# Mutating an antibody against a Rhizobium helix-turn-helix regulator

The target is a helix-turn-helix transcriptional regulator from an unclassified Rhizobium.

Target sequence: MSSQISAYSKRSMPDLNDAELSILRLAANGYNSSRIAKETGIEIEGVKSAMQSAQIKLGATNGLQAVSIAIRCGYIGMERR

Starting antibody Fv: VH: EVQLVESGGGLVQPGGSLRLSCAASGFTFSDYYMVWVRQAPGKGLEWVAFIRSSDGITYYADTMKGRFTISRDNSKNTLYLQMNSLRAEDTAVYYCTRTNPDYSHPRVWGQGTLVTVSS VL: DIQMTQSPSSLSASVGDRVTITCSASSSVYLLYWYQQKPGKSPKPWIYRASNLQSGVPSRFSGSGSGTDFTLTISSLQPEDFATYYCQHGFLLPWTFGQGTKVEIK

A model of the two together, with the target as the first chain:
Amino acid sequence: MSSQISAYSKRSMPDLNDAELSILRLAANGYNSSRIAKETGIEIEGVKSAMQSAQIKLGATNGLQAVSIAIRCGYIGMERR
Amino acid sequence: EVQLVESGGGLVQPGGSLRLSCAASGFTFSDYYMVWVRQAPGKGLEWVAFIRSSDGITYYADTMKGRFTISRDNSKNTLYLQMNSLRAEDTAVYYCTRTNPDYSHPRVWGQGTLVTVSS
Amino acid sequence: DIQMTQSPSSLSASVGDRVTITCSASSSVYLLYWYQQKPGKSPKPWIYRASNLQSGVPSRFSGSGSGTDFTLTISSLQPEDFATYYCQHGFLLPWTFGQGTKVEIK
């Protein structure tokens, strides 16, 4: 299994959409799907579907791995202010 | 071709009511969240409300809460904004918008309809 | 609620000038959008996710930034760039816009 997304060239990395990126960032900050749905107004099934889509695109087996891959490959950062 | 056409704007006295309509075409209306955004003369943009596609749950900016009601009729491909107890500060161009597929921002904008609240 | 503050409120510049507009958020934002609005017209989506040009936007436009501080840059101002530019944070409710930056051509 390839867990090292840094081996991807930037030119071949999958494009994540706005919701997928934002949900991964929120998940990295400890938000669960219910809280994300509350704070965005998006239906909880839509939040879950976007997370699943992100997992598929990143080749992750679960949300934790998707967040890990997304950070390592530069899709998201853990910056706080 | 995606189109959003607002109507129902006009001159209304303070305390009055007005209902705005937005006719949608060129896409499957029932699949999209719909949004009202307004712009007072000489001022910036302000989110008013949005309404979800399938269950019709609504969200409002705090300043509109209790006076405005967003609604939709999916069988007519039409979005509405019922505005009650209108005040001079509600004078604005009201835009019907459709979100992007990810519901993060208004992507498609109508031409707007002017509401003027004046005696 | 996240407040978006743009700077400057307005500017005048000559054709060919490099123009930079800033947008500052009161707390970190995840998705930052830019809109162009010409007088009498509705806003047009211009830049999405801080740095990606919408289709049809000229390459003289660019966007950058992350966290709380974002910029829109026009590398060589053209007459058709006369407009008001708005930033917006998205995804999290409530959506808020910056107050706008009016760009005037001398």

All structures, and all verdicts on whether binding rises, falls or holds, are computed rather than measured. Numbering is sequential along each chain: HC marks heavy-chain residues, LC marks light-chain residues, and unmarked residues are the target's.

## The light-chain loops and Asp18

LC Tyr30 lies against Arg25 and Leu26 and hydrogen-bonds to Asn29 and, through its backbone, Arg25. LC Asn52 has no steady contact. Are LC p.Tyr30Glu and LC p.Asn52Lys together favourable?

Result: Predicted favourable, and this becomes the parent sequence. LC Glu30 keeps the packing and forms a salt bridge with Arg25, while LC Lys52 finds no steady partner here. The charge pair is the likely benefit, though neither mutation is tested alone.

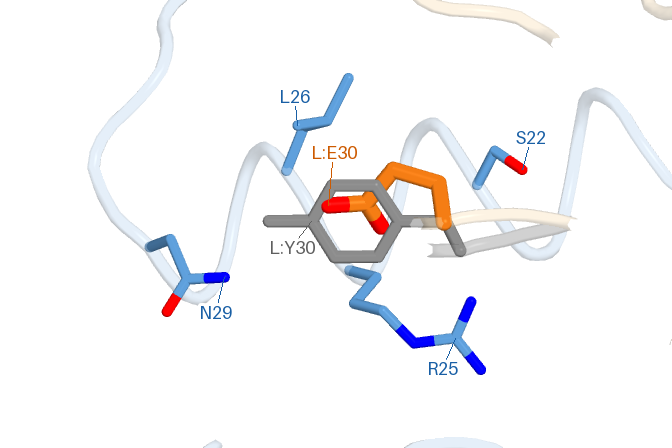
LC p.Tyr30Glu beside Ser22, Arg25, Leu26 and Asn29, with the old side chain gray, the new one orange and target residues blue. Only one of the repeated predictions is pictured each time, with dashes for its possible hydrogen bonds; only those that persist from model to model count as bonds in the text.

HC Ser104 and LC Tyr33 hydrogen-bond to Asp18, LC Leu31 touches Asp18 and Ser22, and LC Phe91 covers a patch including Ala19, Thr40 and Ile42. What do HC p.Ser104Tyr, LC p.Leu31His, LC p.Tyr33Met and LC p.Phe91Met do to the complex?

Result: They weaken it in the model. LC His31 adds hydrogen bonds and HC Tyr104 takes over much of the patch from LC Met91. But both hydroxyl bonds to Asp18 vanish, probably leaving its carboxylate less well satisfied.

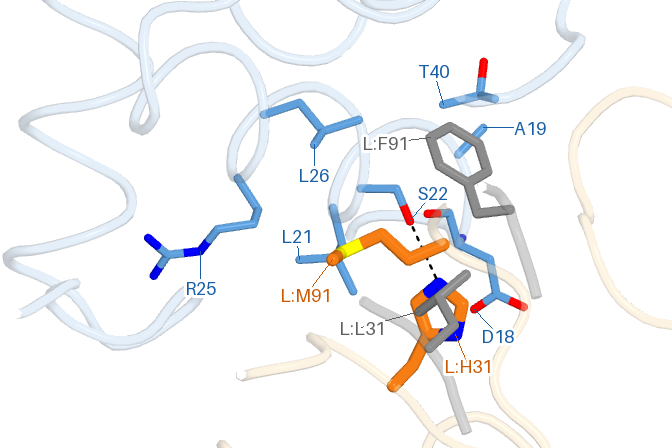
LC p.Phe91Met and LC p.Leu31His near Asp18, Ala19, Ser22 and Arg25.

## The turn from Lys38 to Glu43

HC Tyr33 rests on Ile42 and bonds to the Glu43 backbone, while HC Tyr59 rests on Gly41. Is HC p.Tyr33Val with HC p.Tyr59Arg a gain, a loss or neutral?

Result: A predicted loss. HC Arg59 reaches the Lys38 backbone, but HC Val33 has no steady contact. One new bond apparently cannot replace two rings lying against this turn.

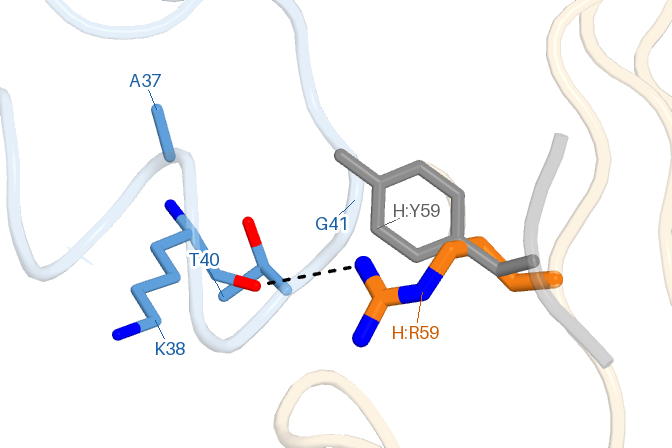
HC p.Tyr59Arg near Ala37, Lys38, Thr40 and Gly41.

LC Pro94, in CDR-L3, makes no lasting target contact. Does LC p.Pro94Arg strengthen, weaken or preserve binding?

Result: It strengthens binding, by this estimate, and joins the parent sequence. The long arginine donates a hydrogen bond to the Glu39 backbone, which proline cannot do. HC Pro101 also engages Ala19 and Ile42, and HC Tyr33 shifts to the Glu43 side chain, so some benefit may be indirect.

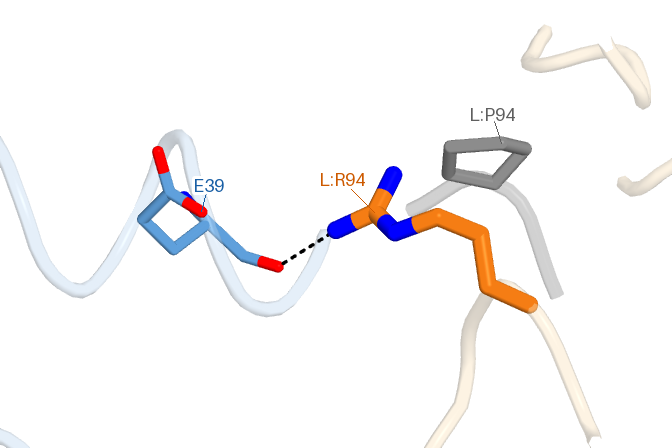
LC p.Pro94Arg beside Glu39.

HC Tyr33 now hydrogen-bonds to Glu43. Is HC p.Tyr33Trp a favourable change?

Result: No, it is predicted to be strongly unfavourable, and the antibody cannot be placed reliably. Tryptophan is bulkier and, like valine, lacks the hydroxyl, which suggests that tyrosine's shape and donor both matter.

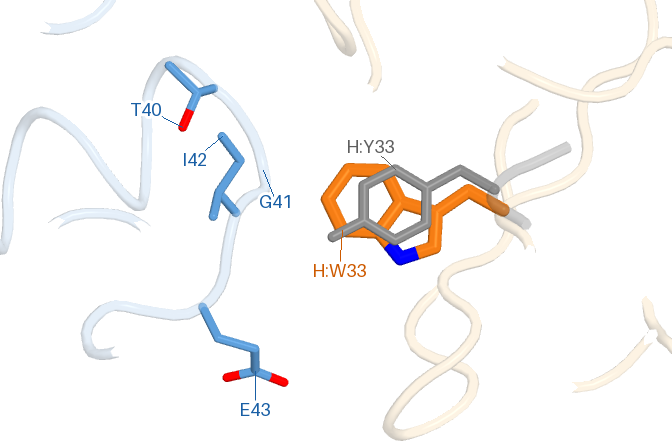
HC p.Tyr33Trp near Thr40, Gly41, Ile42 and Glu43.

In CDR-H2, HC Arg52 bonds to the Gly41 backbone and leans on Glu43, which also accepts a bond from HC Ser54. What do HC p.Arg52Tyr and HC p.Ser54Tyr do to the complex?

Result: Modelled binding weakens sharply, with no trustworthy pose. Two large rings may crowd the turn, and a positive charge beside Glu43 is gone.

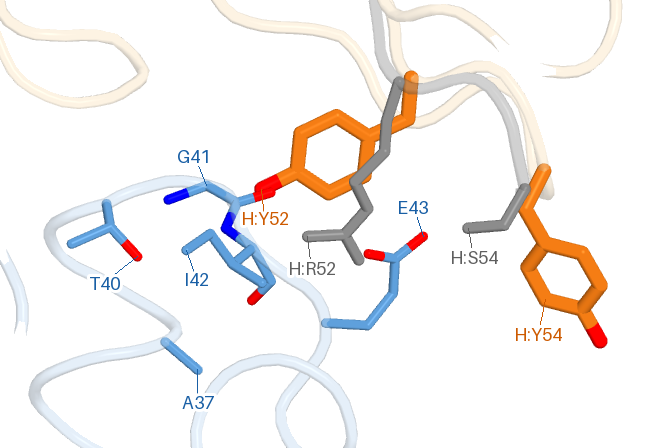
HC p.Arg52Tyr and HC p.Ser54Tyr, overlaid on the parent pose near Gly41, Ile42 and Glu43.

## The turn and the facing helix

HC Ser54 bonds to Glu43, HC Asp102 to Asn17 and the Asp18 backbone, and LC Glu30 pairs with Arg25. LC Phe91 spans Asp18, Ala19, Ser22, Thr40 and Ile42. How should we label HC p.Ser54Asp, HC p.Asp102Trp, LC p.Glu30Phe and LC p.Phe91Leu together?

Result: A large predicted loss. HC Trp102 and LC Phe30 offer packing, but the Arg25 salt bridge disappears, HC Asp54 puts like charge beside Glu43, and LC Leu91 reaches only Ser22 and Thr40. Any of these could contribute.

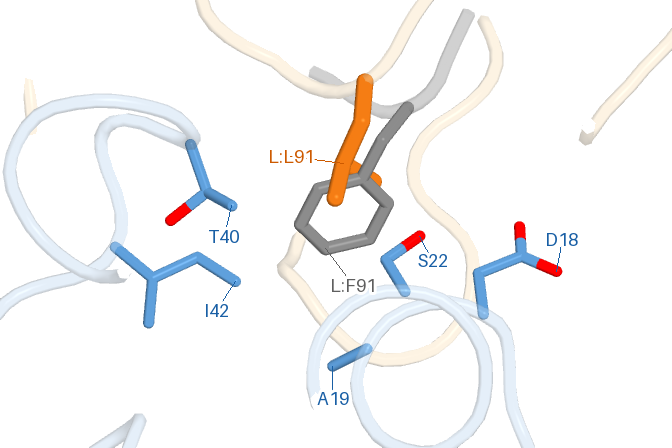
LC p.Phe91Leu near Asp18, Ala19, Ser22, Thr40 and Ile42.

HC Arg52 still contacts Gly41 and Glu43. What is the best estimate for HC p.Arg52Met alone?

Result: Much weaker predicted binding, without a dependable pose. Methionine is long and flexible but uncharged and cannot donate a side-chain hydrogen bond, so length alone seems insufficient.

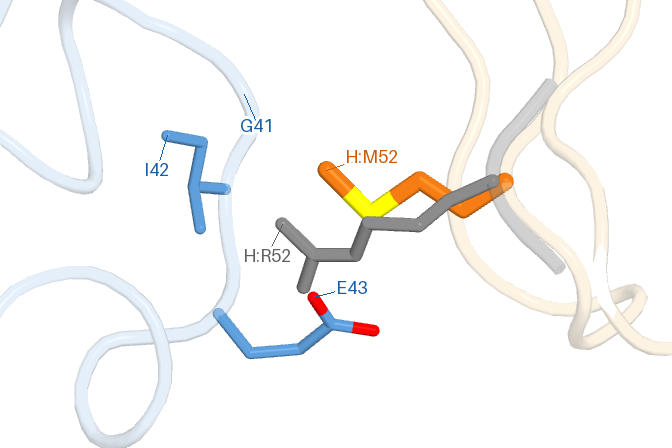
HC p.Arg52Met, overlaid on the parent pose near Gly41, Ile42 and Glu43.

HC Ser104, in CDR-H3, holds Asp18 through both backbone and side chain. Is HC p.Ser104Thr favourable?

Result: No, the prediction is unfavourable. HC Thr104 keeps the same contacts, HC His105 gains a bond to Asp18, and HC Tyr59 leaves Gly41. These contacts do not clearly explain the decline.

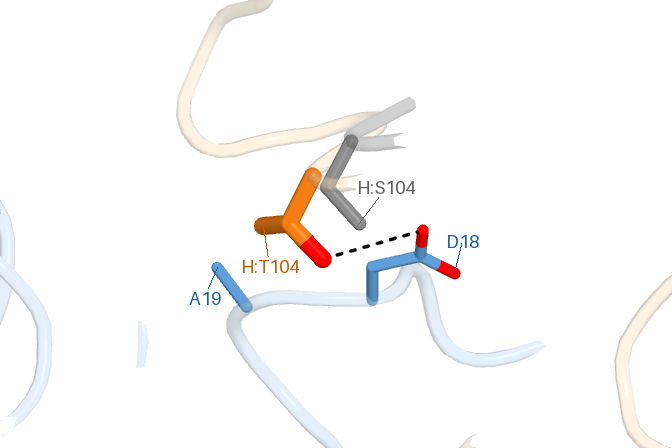
HC p.Ser104Thr beside Asp18 and Ala19.

HC Phe50 grazes Gly41, LC Tyr33 bonds to Asp18, LC Phe91 fills its patch, and LC Leu92 brushes Thr40 to Ile42. What do HC p.Phe50Tyr, LC p.Tyr33Trp, LC p.Phe91Arg and LC p.Leu92Gly do?

Result: They greatly weaken the modelled complex. HC Tyr50 gains a bond to the Gly41 backbone as HC Arg52 loses its own. LC Trp33 merely packs on Asp18, while LC Arg91 and LC Gly92 only skim the surface. A charged side chain probably suits the Ala19 and Ile42 patch poorly.

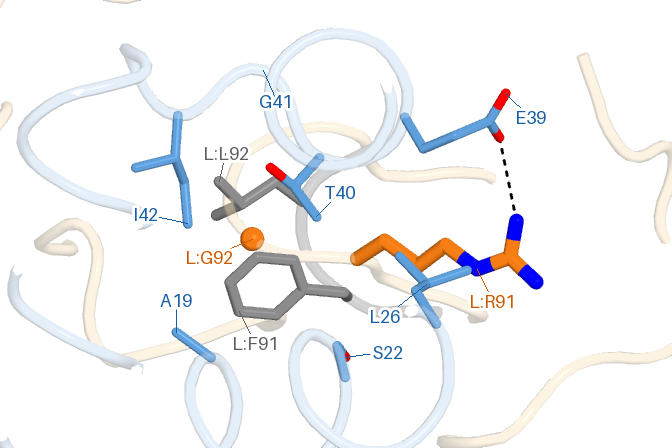
LC p.Phe91Arg and LC p.Leu92Gly near Ala19, Ser22, Thr40 and Ile42.

HC His105 grazes Asp18 and HC Pro106 has no steady contact. LC Glu30 pairs with Arg25, and LC Arg94 bonds to Glu39. Is the combination of HC p.His105Pro, HC p.Pro106Lys, LC p.Glu30Phe and LC p.Arg94Pro a gain, a loss or neutral?

Result: A large computed loss. LC Phe30 packs without a salt bridge, the other three new residues make no steady contact, and HC Pro101 lets go of Ala19 and Ile42. Removing two polar anchors plausibly hurts, as might moving a proline within CDR-H3.

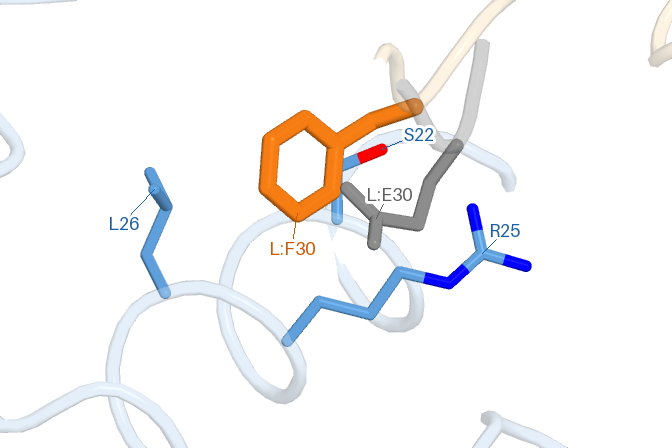
LC p.Glu30Phe near Ser22, Arg25 and Leu26, with the parent overlaid on the mutant pose.

## CDR-H2 beside Gly41

With HC Arg52 against Gly41 and Glu43, does HC p.Arg52Leu strengthen, weaken or preserve binding?

Result: It weakens binding greatly, by this estimate, and no credible pose emerges. Leucine's hydrocarbon has little to offer a backbone carbonyl or a carboxylate.

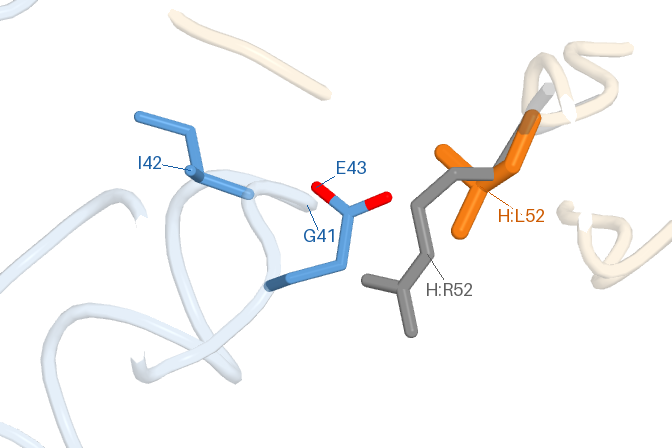
HC p.Arg52Leu, overlaid on the parent pose near Gly41, Ile42 and Glu43.

Is HC p.Arg52Lys, which keeps a positive charge beside those same two residues, favourable?

Result: No, it is strongly unfavourable in the prediction, again with an uncertain pose. Charge alone seems inadequate, perhaps because arginine's broad guanidinium group donates hydrogen bonds in several directions.

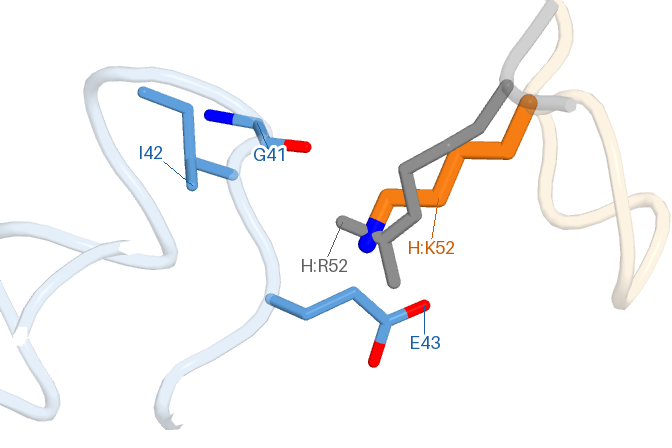
HC p.Arg52Lys near Gly41, Ile42 and Glu43.

## The rim near Gly77

HC Ile57, HC Asn100 and HC Pro106 have no steady contacts, and LC Ser28 just brushes Arg25, Gly77 and Glu79. What do HC p.Ile57Thr, HC p.Asn100Lys, HC p.Pro106Ala and LC p.Ser28Ile do to the complex?

Result: They strengthen it in the model, giving a new parent sequence. Only LC Ile28 steadily touches the target, packing on Gly77 and Glu79, while HC Asp102 loses its Asn17 bond. The extra packing may help, but so might indirect heavy-chain effects.

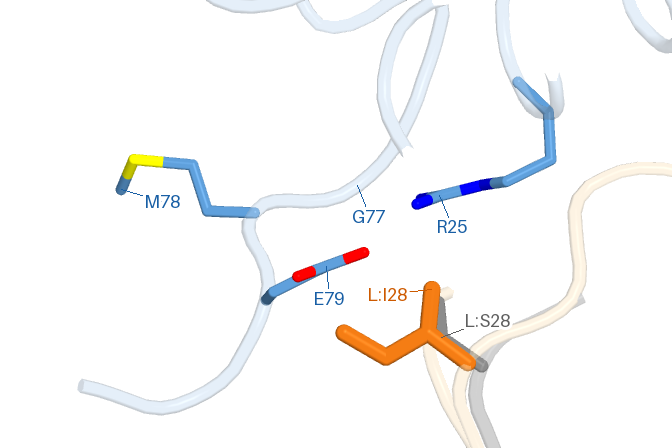
LC p.Ser28Ile near Arg25, Gly77, Met78 and Glu79.

## The heavy chain at Glu43

In this parent, HC Arg52 forms a salt bridge with Glu43 as well as its Gly41 bond. HC Asp102 bonds backbone to backbone with Asp18. How should we label HC p.Arg52Met with HC p.Asp102Thr?

Result: A large predicted loss. HC Thr102 keeps the backbone bond, but HC Met52 only rests on Glu43, and HC Tyr33 loses its bond there. Given the earlier single mutant, methionine is the likelier cause.

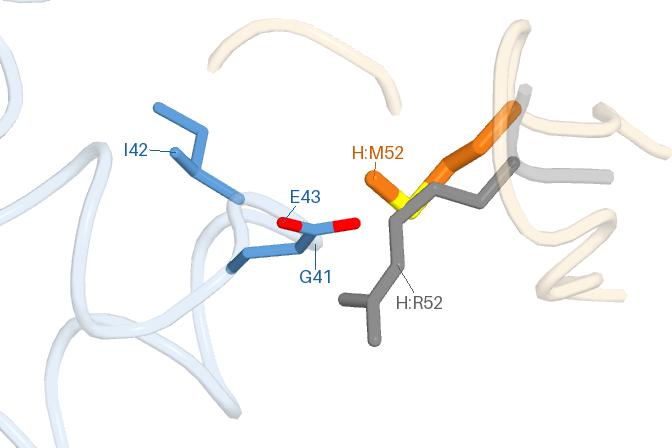
HC p.Arg52Met near Gly41, Ile42 and Glu43.

In the same parent, where HC Arg52 grips both Gly41 and Glu43, does HC p.Arg52Lys strengthen, weaken or preserve binding?

Result: It weakens binding substantially, by this estimate. HC Lys52 keeps the Gly41 bond but loses Glu43, suggesting that arginine's value lies in reaching both at once.

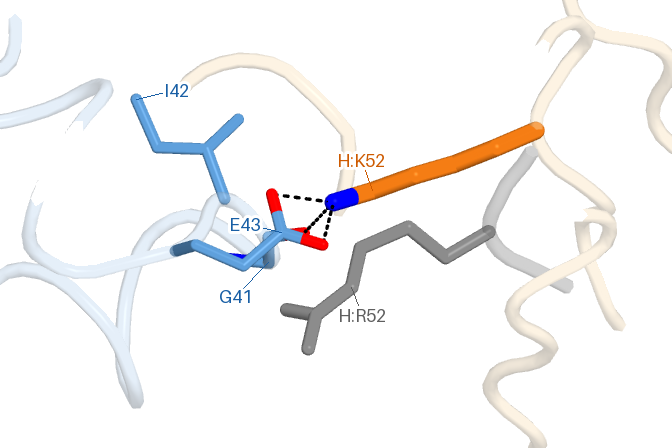
HC p.Arg52Lys beside Gly41, Ile42 and Glu43.

## What this target wants

The best design carries HC p.Ile57Thr, p.Asn100Lys and p.Pro106Ala with LC p.Ser28Ile, p.Tyr30Glu, p.Asn52Lys and p.Pro94Arg. It is predicted to bind far better than the start, in a confidently modelled pose.

Final sequence: VH: EVQLVESGGGLVQPGGSLRLSCAASGFTFSDYYMVWVRQAPGKGLEWVAFIRSSDGTTYYADTMKGRFTISRDNSKNTLYLQMNSLRAEDTAVYYCTRTKPDYSHARVWGQGTLVTVSS VL: DIQMTQSPSSLSASVGDRVTITCSASSIVELLYWYQQKPGKSPKPWIYRASKLQSGVPSRFSGSGSGTDFTLTISSLQPEDFATYYCQHGFLLRWTFGQGTKVEIK

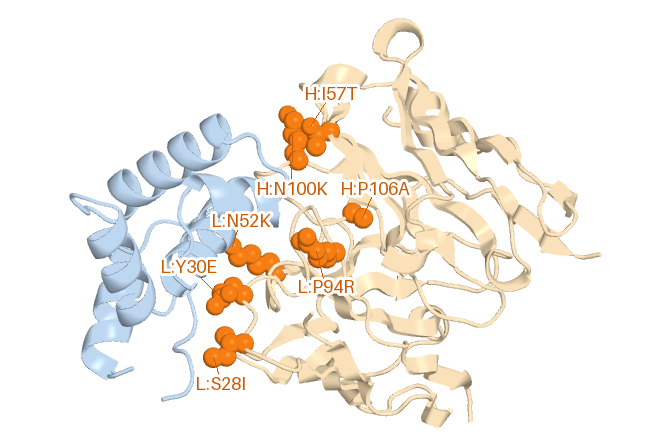
The final complex, with the target pale blue, the antibody pale orange and mutated side chains as orange spheres.

The predictions favour complementary charges: HC Arg52 for Glu43, LC Arg94 for Glu39, LC Glu30 for Arg25, LC Arg49 for Asp15 and Asp18, and LC Lys52, which now pairs with Asp15. They also favour hydroxyl donors, with HC Tyr33 and HC Ser54 at Glu43, and HC Ser104 and LC Tyr33 at Asp18. LC Phe91 supplies an aromatic ring across Ala19 and Ile42, and LC Ile28 adds rim packing, though both positions change only in combinations.

Single mutants argue against replacing HC Arg52, even with lysine, and against enlarging HC Tyr33 or HC Ser104. Combined mutants suggest, less firmly, avoiding an acid beside Glu43, giving up the ring of LC Phe91, or trading salt bridges for packing.